This site poses a mixed chemical problem. The target is a DUF6916 domain-containing protein from Clostridium, and the modelled site sets oily side chains beside acids and bases, across strands and loops. A binder must cover the oily parts without stranding a charge, and place its polar groups where they find partners.

The binder is a nanobody that meets the target through three loops, CDR1, CDR2 and CDR3. Every structure and every binding outcome here is computed, and none has been measured. Numbering runs sequentially along each chain shown.

Target sequence: MLGAFTNKTFSVGDIFKVSDDEENFFEIVLVKVSEGKYKMSNAKRDPFTLIFKRKKDIFINQGTYKIEQEKVGIFHIFMTPMLPLDGDQEAYYYQACFS

Starting nanobody: QVQLQESGGGLVQAGDSLRLSCTTSGSISRISTIGWFRQAPGEEREFGASIDGLDYTKYADSVKGRFTISRDNAKNTVYLQMNSLKAEDTAVYYCAALGRFKPSTEDNYDYWGQGTQVTVSS

Modelled complex:
Amino acid sequence: MLGAFTNKTFSVGDIFKVSDDEENFFEIVLVKVSEGKYKMSNAKRDPFTLIFKRKKDIFINQGTYKIEQEKVGIFHIFMTPMLPLDGDQEAYYYQACFS
Amino acid sequence: QVQLQESGGGLVQAGDSLRLSCTTSGSISRISTIGWFRQAPGEEREFGASIDGLDYTKYADSVKGRFTISRDNAKNTVYLQMNSLKAEDTAVYYCAALGRFKPSTEDNYDYWGQGTQVTVSS
Repeated sequence: MLGAFTNKTFSVGDIFKVSDDEENFFEIVLVKVSEGKYKMSNAKRDPFTLIFKRKKDIFINQGTYKIEQEKVGIFHIFMTPMLPLDGDQEAYYYQACFS
Repeated sequence: QVQLQESGGGLVQAGDSLRLSCTTSGSISRISTIGWFRQAPGEEREFGASIDGLDYTKYADSVKGRFTISRDNAKNTVYLQMNSLKAEDTAVYYCAALGRFKPSTEDNYDYWGQGTQVTVSS
């Protein structure tokens, strides 16, 4: 499933439901899709990064999380907290890189 | 499965400084935000300060400018540096960890230490 995703699979504004093994969940919003400029010589697709935003109420460490997303269903992705886009101190930002 | 252990409390004089420590152990990958709360005799427990996994901090107005929260991830320890202590800072100080995937409100701090007494004499 993850190998089939491209920079066109998702659109800015798409909602992702993040859940844990205790059935707690929260939603994040896709705010940016960035394309990588360089492809590793053995890469099977062009690299891209999804950047998500959440109001500053729930923070999560980097890790692999279960995602439910309307367009594609259930999958797991590795996400990393990142510094805010454009210095937006009012939100948490997370990234997921696909290579 | 998360344990929190406070240390560094004691008796000091007004104007003194004191540093509290909160060491975490157990399933620490499930927590990121650590807060310090305090409870004076006969009072409700109140928020003091917190630090999240990106080191963003929050402070109650009553301690802003005098207290500094910080973290040493290599030691799994969060510190509360308390400067210019006043008699009204006398309380039992608790560290607490926010539950995973929960908003940062006091009700959602699921893991609490036993507390350490800070007494500030005038």

## Leu54Tyr/Phe101Tyr

Q: Does Leu54Tyr/Phe101Tyr, one mutation in CDR2 and one in CDR3, raise, lower or preserve predicted binding to the target?

A: It lowers it. The running best, here the starting nanobody, has no reliably predicted placement on the target, and neither does this design, so no contacts explain the drop. Both mutations bring a polar hydroxyl to a hydrophobic position, which may be unwelcome, but the pair cannot be separated. The start remains the running best.

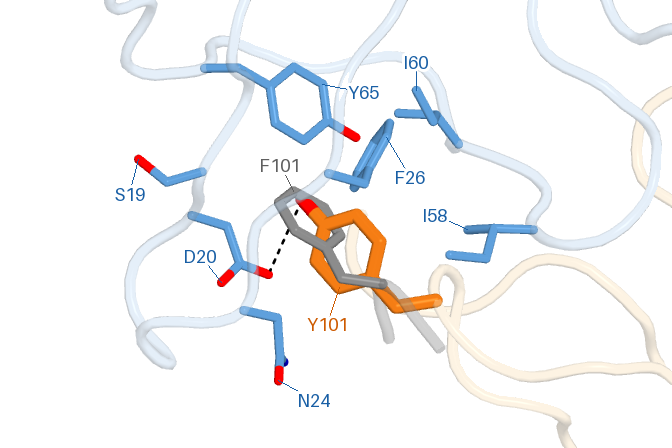
Close-up of Phe101Tyr near target residues Ser19, Asp20, Asn24, Phe26, Ile58, Ile60 and Tyr65, with the old side chain gray, the new one orange and the target blue. Dashes in these pictures mark polar contacts in a single prediction; some don't hold up in repeat predictions, and the text doesn't count them.

## Leu54Arg

Q: What is the expected binding outcome of Leu54Arg, in CDR2?

A: Probably diminished binding. Again neither design has a trustworthy pose, so the contacts are silent. A plausible inference is that a charged side chain suits this position less well than an oily one. Leu54 stays.

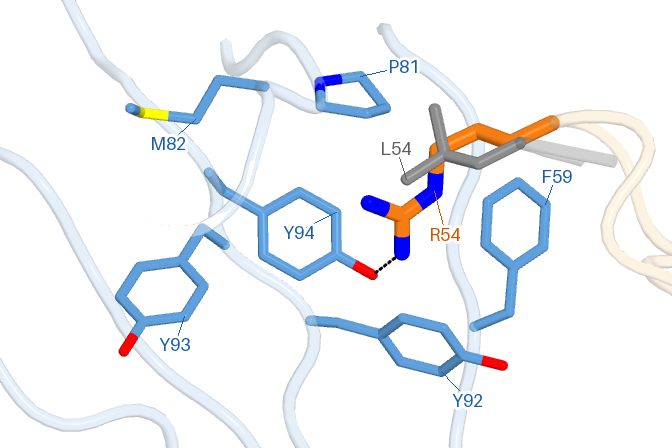
Close-up of Leu54Arg with target residues Phe59, Pro81, Met82, Tyr92, Tyr93 and Tyr94.

## Arg100Leu/Pro103Tyr

Q: True or false: Arg100Leu/Pro103Tyr, both in CDR3, makes the binder a weaker binder of the target?

A: False; its predicted binding barely shifts. One mutation removes a positive charge and the other adds an aromatic ring. Without a dependable pose, nothing shows whether each is neutral or the two offset each other. Neither is carried forward.

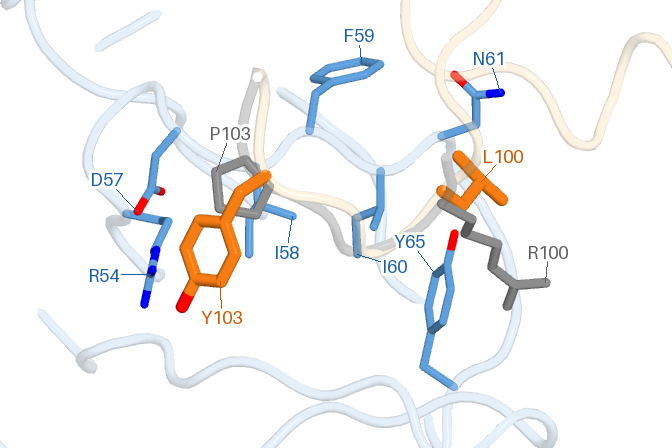
Close-up of Pro103Tyr and Arg100Leu with target residues Arg54, Asp57, Ile58, Phe59, Ile60, Asn61 and Tyr65.

## Leu54Met

Q: If you tried Leu54Met in CDR2, what outcome for binding would you anticipate?

A: An improvement, by prediction. Met54 now rests against the target's Phe59, Pro81 and Met82, whereas Leu54 had no settled pose to compare. The likely reason is that methionine is nonpolar, long and flexible, which suits an oily patch. This design becomes the running best, so Met54 is carried forward.

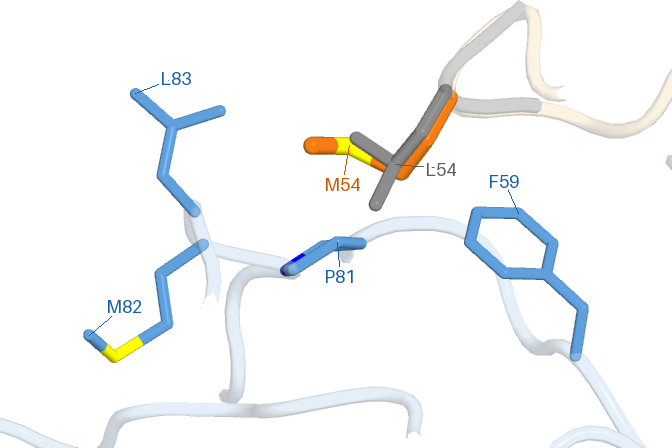
Close-up of Leu54Met with target residues Phe59, Pro81, Met82 and Leu83.

## Gly53Thr

Q: Would Gly53Thr, next door in CDR2, leave the binder binding the target any differently from the running best?

A: Yes, far more weakly, according to the prediction. Gly53 only grazes the target's Phe59 and Asn61, and with Thr53 the loop loses its confident placement. Glycine has no side chain, so the added bulk of threonine may crowd this spot. Gly53 stays.

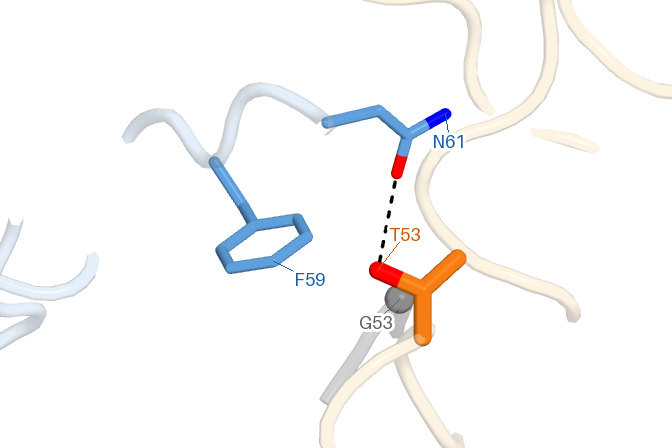
Close-up of Gly53Thr with target residues Phe59 and Asn61.

## Tyr56Arg

Q: Does Tyr56Arg, also in CDR2, raise, lower or preserve predicted binding?

A: It lowers it. In the running best, the binder's Tyr56 lies against the target's Lys56 and Tyr92; Arg56 has no reliable pose. The mutation gives up an aromatic ring and brings a positive charge towards a lysine, which probably counts against it. Tyr56 stays.

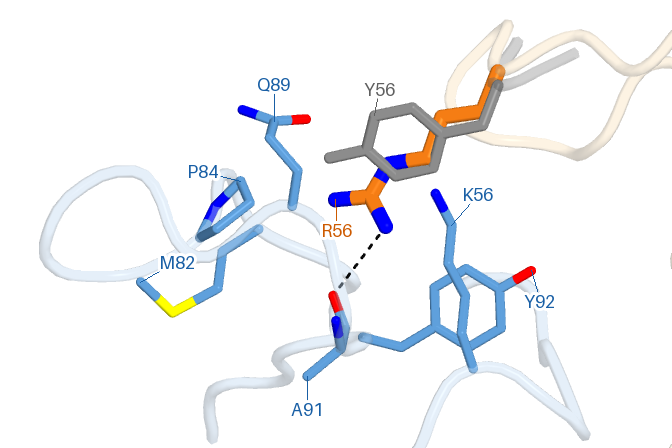
Close-up of Tyr56Arg with target residues Lys56, Met82, Pro84, Gln89, Ala91 and Tyr92.

## Arg30Lys

Q: What is the expected binding outcome of Arg30Lys, in CDR1?

A: Probably unchanged binding. Arg30 forms salt bridges with the target's Asp21 and Glu22. Lys30 keeps the positive charge but holds no lasting contact, so these salt bridges seem to add little to predicted binding. The running best keeps Arg30.

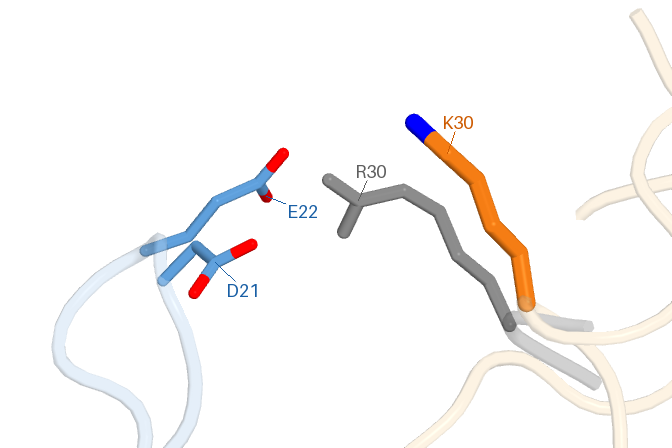
Close-up of Arg30Lys with target residues Asp21 and Glu22.

## Ser104His

Q: True or false: Ser104His, in CDR3, makes the binder a weaker binder of the target?

A: False; predicted binding hardly moves. Ser104 shares a backbone-to-backbone hydrogen bond with the target's Asp57. His104 keeps it, lies against Asp57 and adds a hydrogen bond to Tyr92. Elsewhere, the binder's Asp52 now touches Phe59 and its Arg100 forms a salt bridge with Asp21. The contacts do not explain why these additions bring no gain. Ser104 stays.

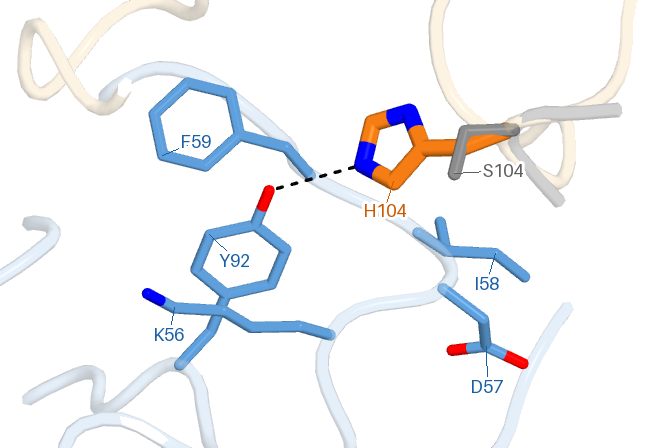
Close-up of Ser104His with target residues Lys56, Asp57, Ile58, Phe59 and Tyr92.

## Ile31Thr

Q: If you tried Ile31Thr in CDR1, what outcome for binding would you anticipate?

A: A steep decline, by prediction. The backbone of Ile31 hydrogen-bonds to the target's Asn61, and Thr31 has no confident pose. Threonine has a backbone too, so that bond alone does not explain the loss. The smaller, more polar side chain may simply suit the position less well. Ile31 stays.

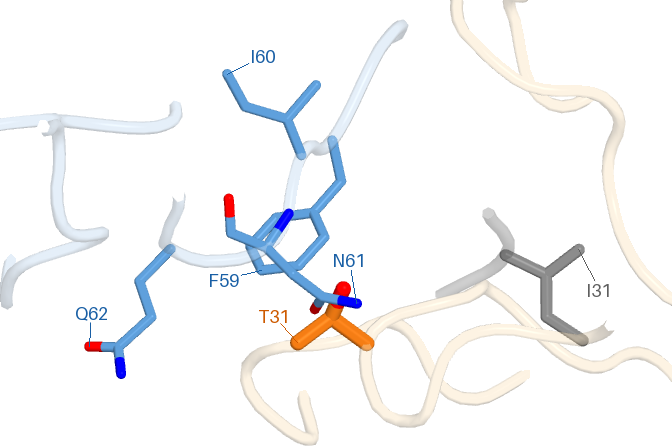
Close-up of Ile31Thr, the variant laid onto the earlier design's pose, with target residues Phe59, Ile60, Asn61 and Gln62.

## Pro103Arg

Q: Would Pro103Arg, in CDR3, leave the binder binding the target any differently from the running best?

A: Yes, more strongly, the prediction says. Pro103 rests on the target's Ile58. Arg103 keeps that contact and adds a salt bridge with Asp57, and the side chain of Ser104 gains a hydrogen bond to Asp57's backbone. Arg103 also sits near two like charges, Arg54 and Lys55, but the attraction to Asp57 appears to outweigh them. The running best now carries Met54 and Arg103.

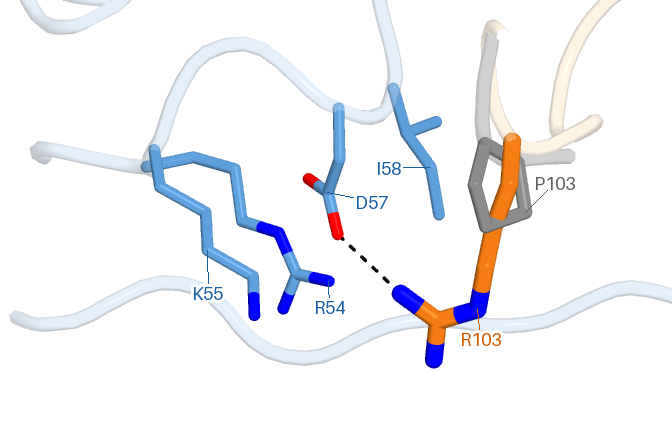
Close-up of Pro103Arg with target residues Arg54, Lys55, Asp57 and Ile58.

## Ser32Thr/Gly53Ala

Q: Does Ser32Thr/Gly53Ala, one mutation in CDR1 and one in CDR2, raise, lower or preserve predicted binding?

A: It lowers it sharply. Ser32 lies against the target's Phe59, while Gly53 just brushes Phe59 and Asn61. Neither replacement has a dependable placement. Each adds a single methyl group, so space may be tight here. The pair does not show which matters more, though Gly53Thr alone was also predicted to be costly. Both original residues stay.

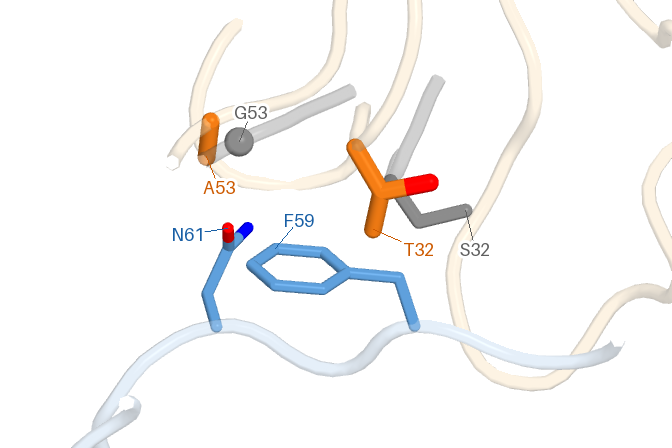
Close-up of Ser32Thr and Gly53Ala with target residues Phe59 and Asn61.

## Ser32Trp/Phe101Glu

Q: What is the expected binding outcome of Ser32Trp/Phe101Glu, in CDR1 and CDR3?

A: Probably much diminished binding. Phe101 is in the thick of the interface, against the target's Val18, Ser19, Asp20, Asn24, Phe25, Phe26, Ile60 and Tyr65, while Ser32 touches Phe59. The new design has no reliable pose. Glutamate swaps an oily ring for a negative charge in a region that includes Asp20, a likely handicap, but the share due to the bulky Trp32 is unknown. Ser32 and Phe101 stay.

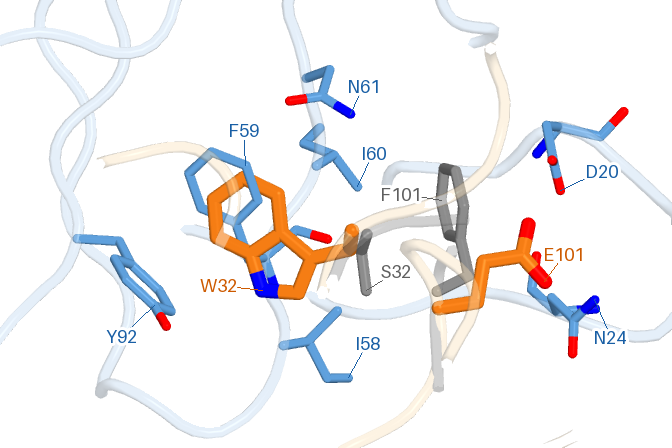
Close-up of Phe101Glu and Ser32Trp, the variant laid onto the earlier design's pose, with target residues Asp20, Asn24, Ile58, Phe59, Ile60, Asn61 and Tyr92.

## Met54Leu/Tyr56Lys

Q: True or false: Met54Leu/Tyr56Lys, both in CDR2, makes the binder a weaker binder of the target?

A: True, it becomes far weaker by prediction. Met54 covers the target's Phe59, Pro81, Met82 and Leu83, and the binder's Tyr56 covers Lys56 and Tyr92. Neither replacement is confidently placed. Lys56 in the binder would bring a positive charge towards the target's own Lys56, which may hurt. Leu54Met helped earlier and Tyr56Arg did not, so both changes may contribute, in unknown proportion. Met54 and Tyr56 stay.

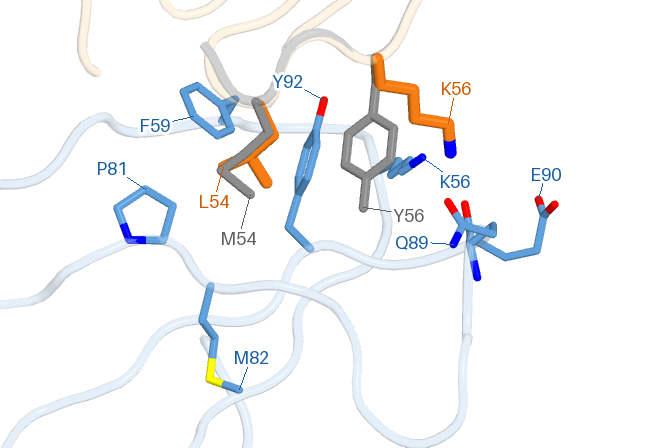
Close-up of Met54Leu and Tyr56Lys, the variant laid onto the earlier design's pose, with target residues Lys56, Phe59, Pro81, Met82, Gln89, Glu90 and Tyr92.

## Gly99Pro/Arg100Gln

Q: If you tried Gly99Pro/Arg100Gln in CDR3, what outcome for binding would you anticipate?

A: A large improvement, by prediction. Arg100 only skims the target's Asp20. Gln100 rests on Ile60 and hydrogen-bonds to Asn61, both side chain and backbone, and to Tyr65. The backbone of Ser29 also gains a hydrogen bond to Asn61. Residue 99 holds no steady contact before or after. An uncharged polar side chain seems to suit position 100, but this pair alone cannot divide the credit. Both mutations join the running best.

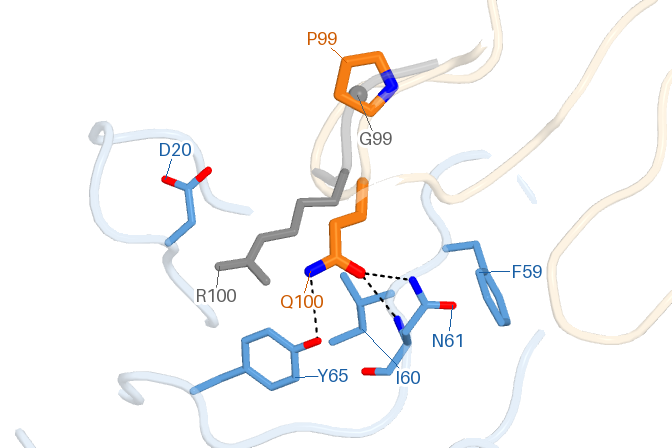
Close-up of Arg100Gln and Gly99Pro with target residues Asp20, Phe59, Ile60, Asn61 and Tyr65.

## Phe101Leu

Q: Would Phe101Leu, in CDR3, leave the binder binding the target any differently from the running best?

A: Yes, far more weakly, by prediction. Leu101 still touches the target's Ser19, Asp20, Phe26, Ile60 and Tyr65, and gains a backbone-to-backbone hydrogen bond with Phe59, but it loses Val18 and Asn24. The binder's Arg30 also loses its salt bridge with Asp21. Leucine is oily but smaller and not aromatic, so this pocket probably favors the full ring. Phe101 stays.

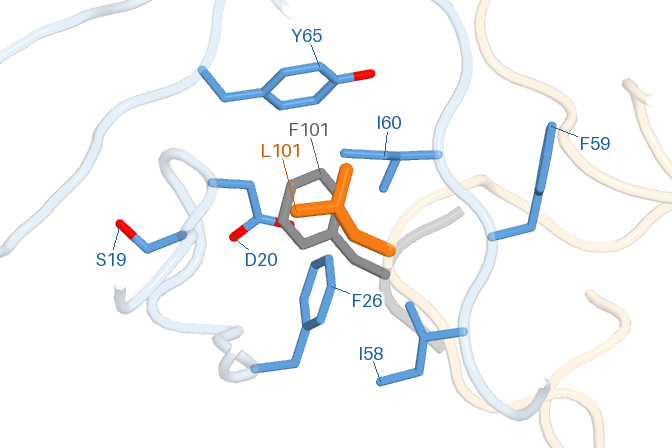
Close-up of Phe101Leu with target residues Ser19, Asp20, Phe26, Ile58, Phe59, Ile60 and Tyr65.

## Gln100Pro

Q: Does Gln100Pro, in CDR3, raise, lower or preserve predicted binding?

A: It lowers it sharply. Gln100's hydrogen bonds to Asn61 and Tyr65 vanish, and Pro100 makes only slight contact with the target's Phe59, Ile60 and Asn61. The Arg30 salt bridge with Asp21 goes too. Proline's side chain cannot hydrogen-bond, which probably explains much of the loss. With Pro99 unchanged, this design isolates position 100 and shows that Gln100 matters here. Gln100 stays.

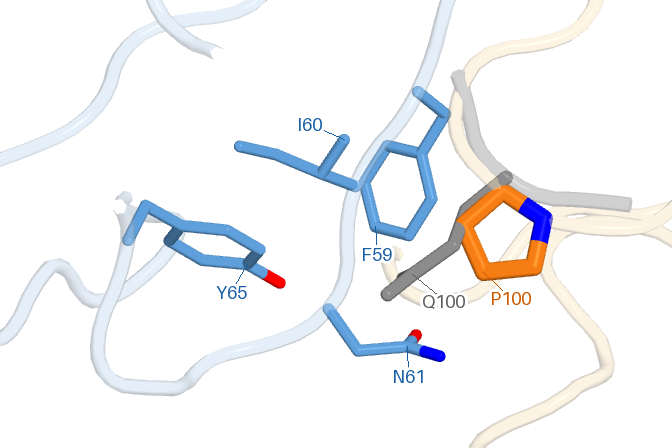
Close-up of Gln100Pro with target residues Phe59, Ile60, Asn61 and Tyr65.

## The overall best

Q: Which design finishes as the best?

A: The one carrying Leu54Met, Pro103Arg, Gly99Pro and Arg100Gln. It is predicted to bind far better than the start, and its modelled interface is confident.

Final nanobody: QVQLQESGGGLVQAGDSLRLSCTTSGSISRISTIGWFRQAPGEEREFGASIDGMDYTKYADSVKGRFTISRDNAKNTVYLQMNSLKAEDTAVYYCAALPQFKRSTEDNYDYWGQGTQVTVSS

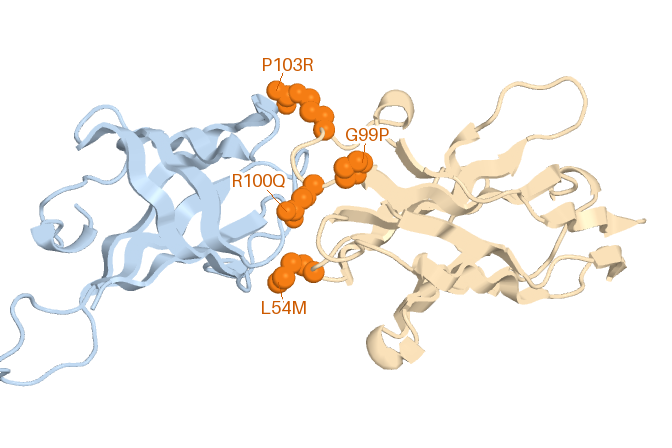
The whole final complex, with the target pale blue, the binder pale orange and the side chains that differ from the start shown as orange spheres.

## What this target wants from a binder

Q: Which positions carry the interface, and what does each need?

A: The predictions favor an oily core. Position 101 wants phenylalanine: leucine alone is much worse, and tyrosine and glutamate fare badly in pairs. Position 54 wants methionine, which beats leucine directly, over the patch of Phe59, Pro81, Met82 and Leu83; arginine there is worse still than leucine. Position 56 wants tyrosine beside the target's Lys56 and Tyr92, not a positive charge.

Around that core, polar groups need partners. Glutamine at 100 meets Asn61 and Tyr65, where proline fails; how much Pro99 adds is unresolved. Arginine at 103 pairs with Asp57. In CDR1, Ile31 is worth keeping, though its contacts do not fully say why, while Arg30 can become lysine at little predicted cost.

Q: What is best avoided?

A: Added bulk at Gly53, and probably at Ser32, although Ser32 was only ever changed alongside another residue. Extra contacts are also no guarantee: Ser104His gains several, yet its predicted binding stays level.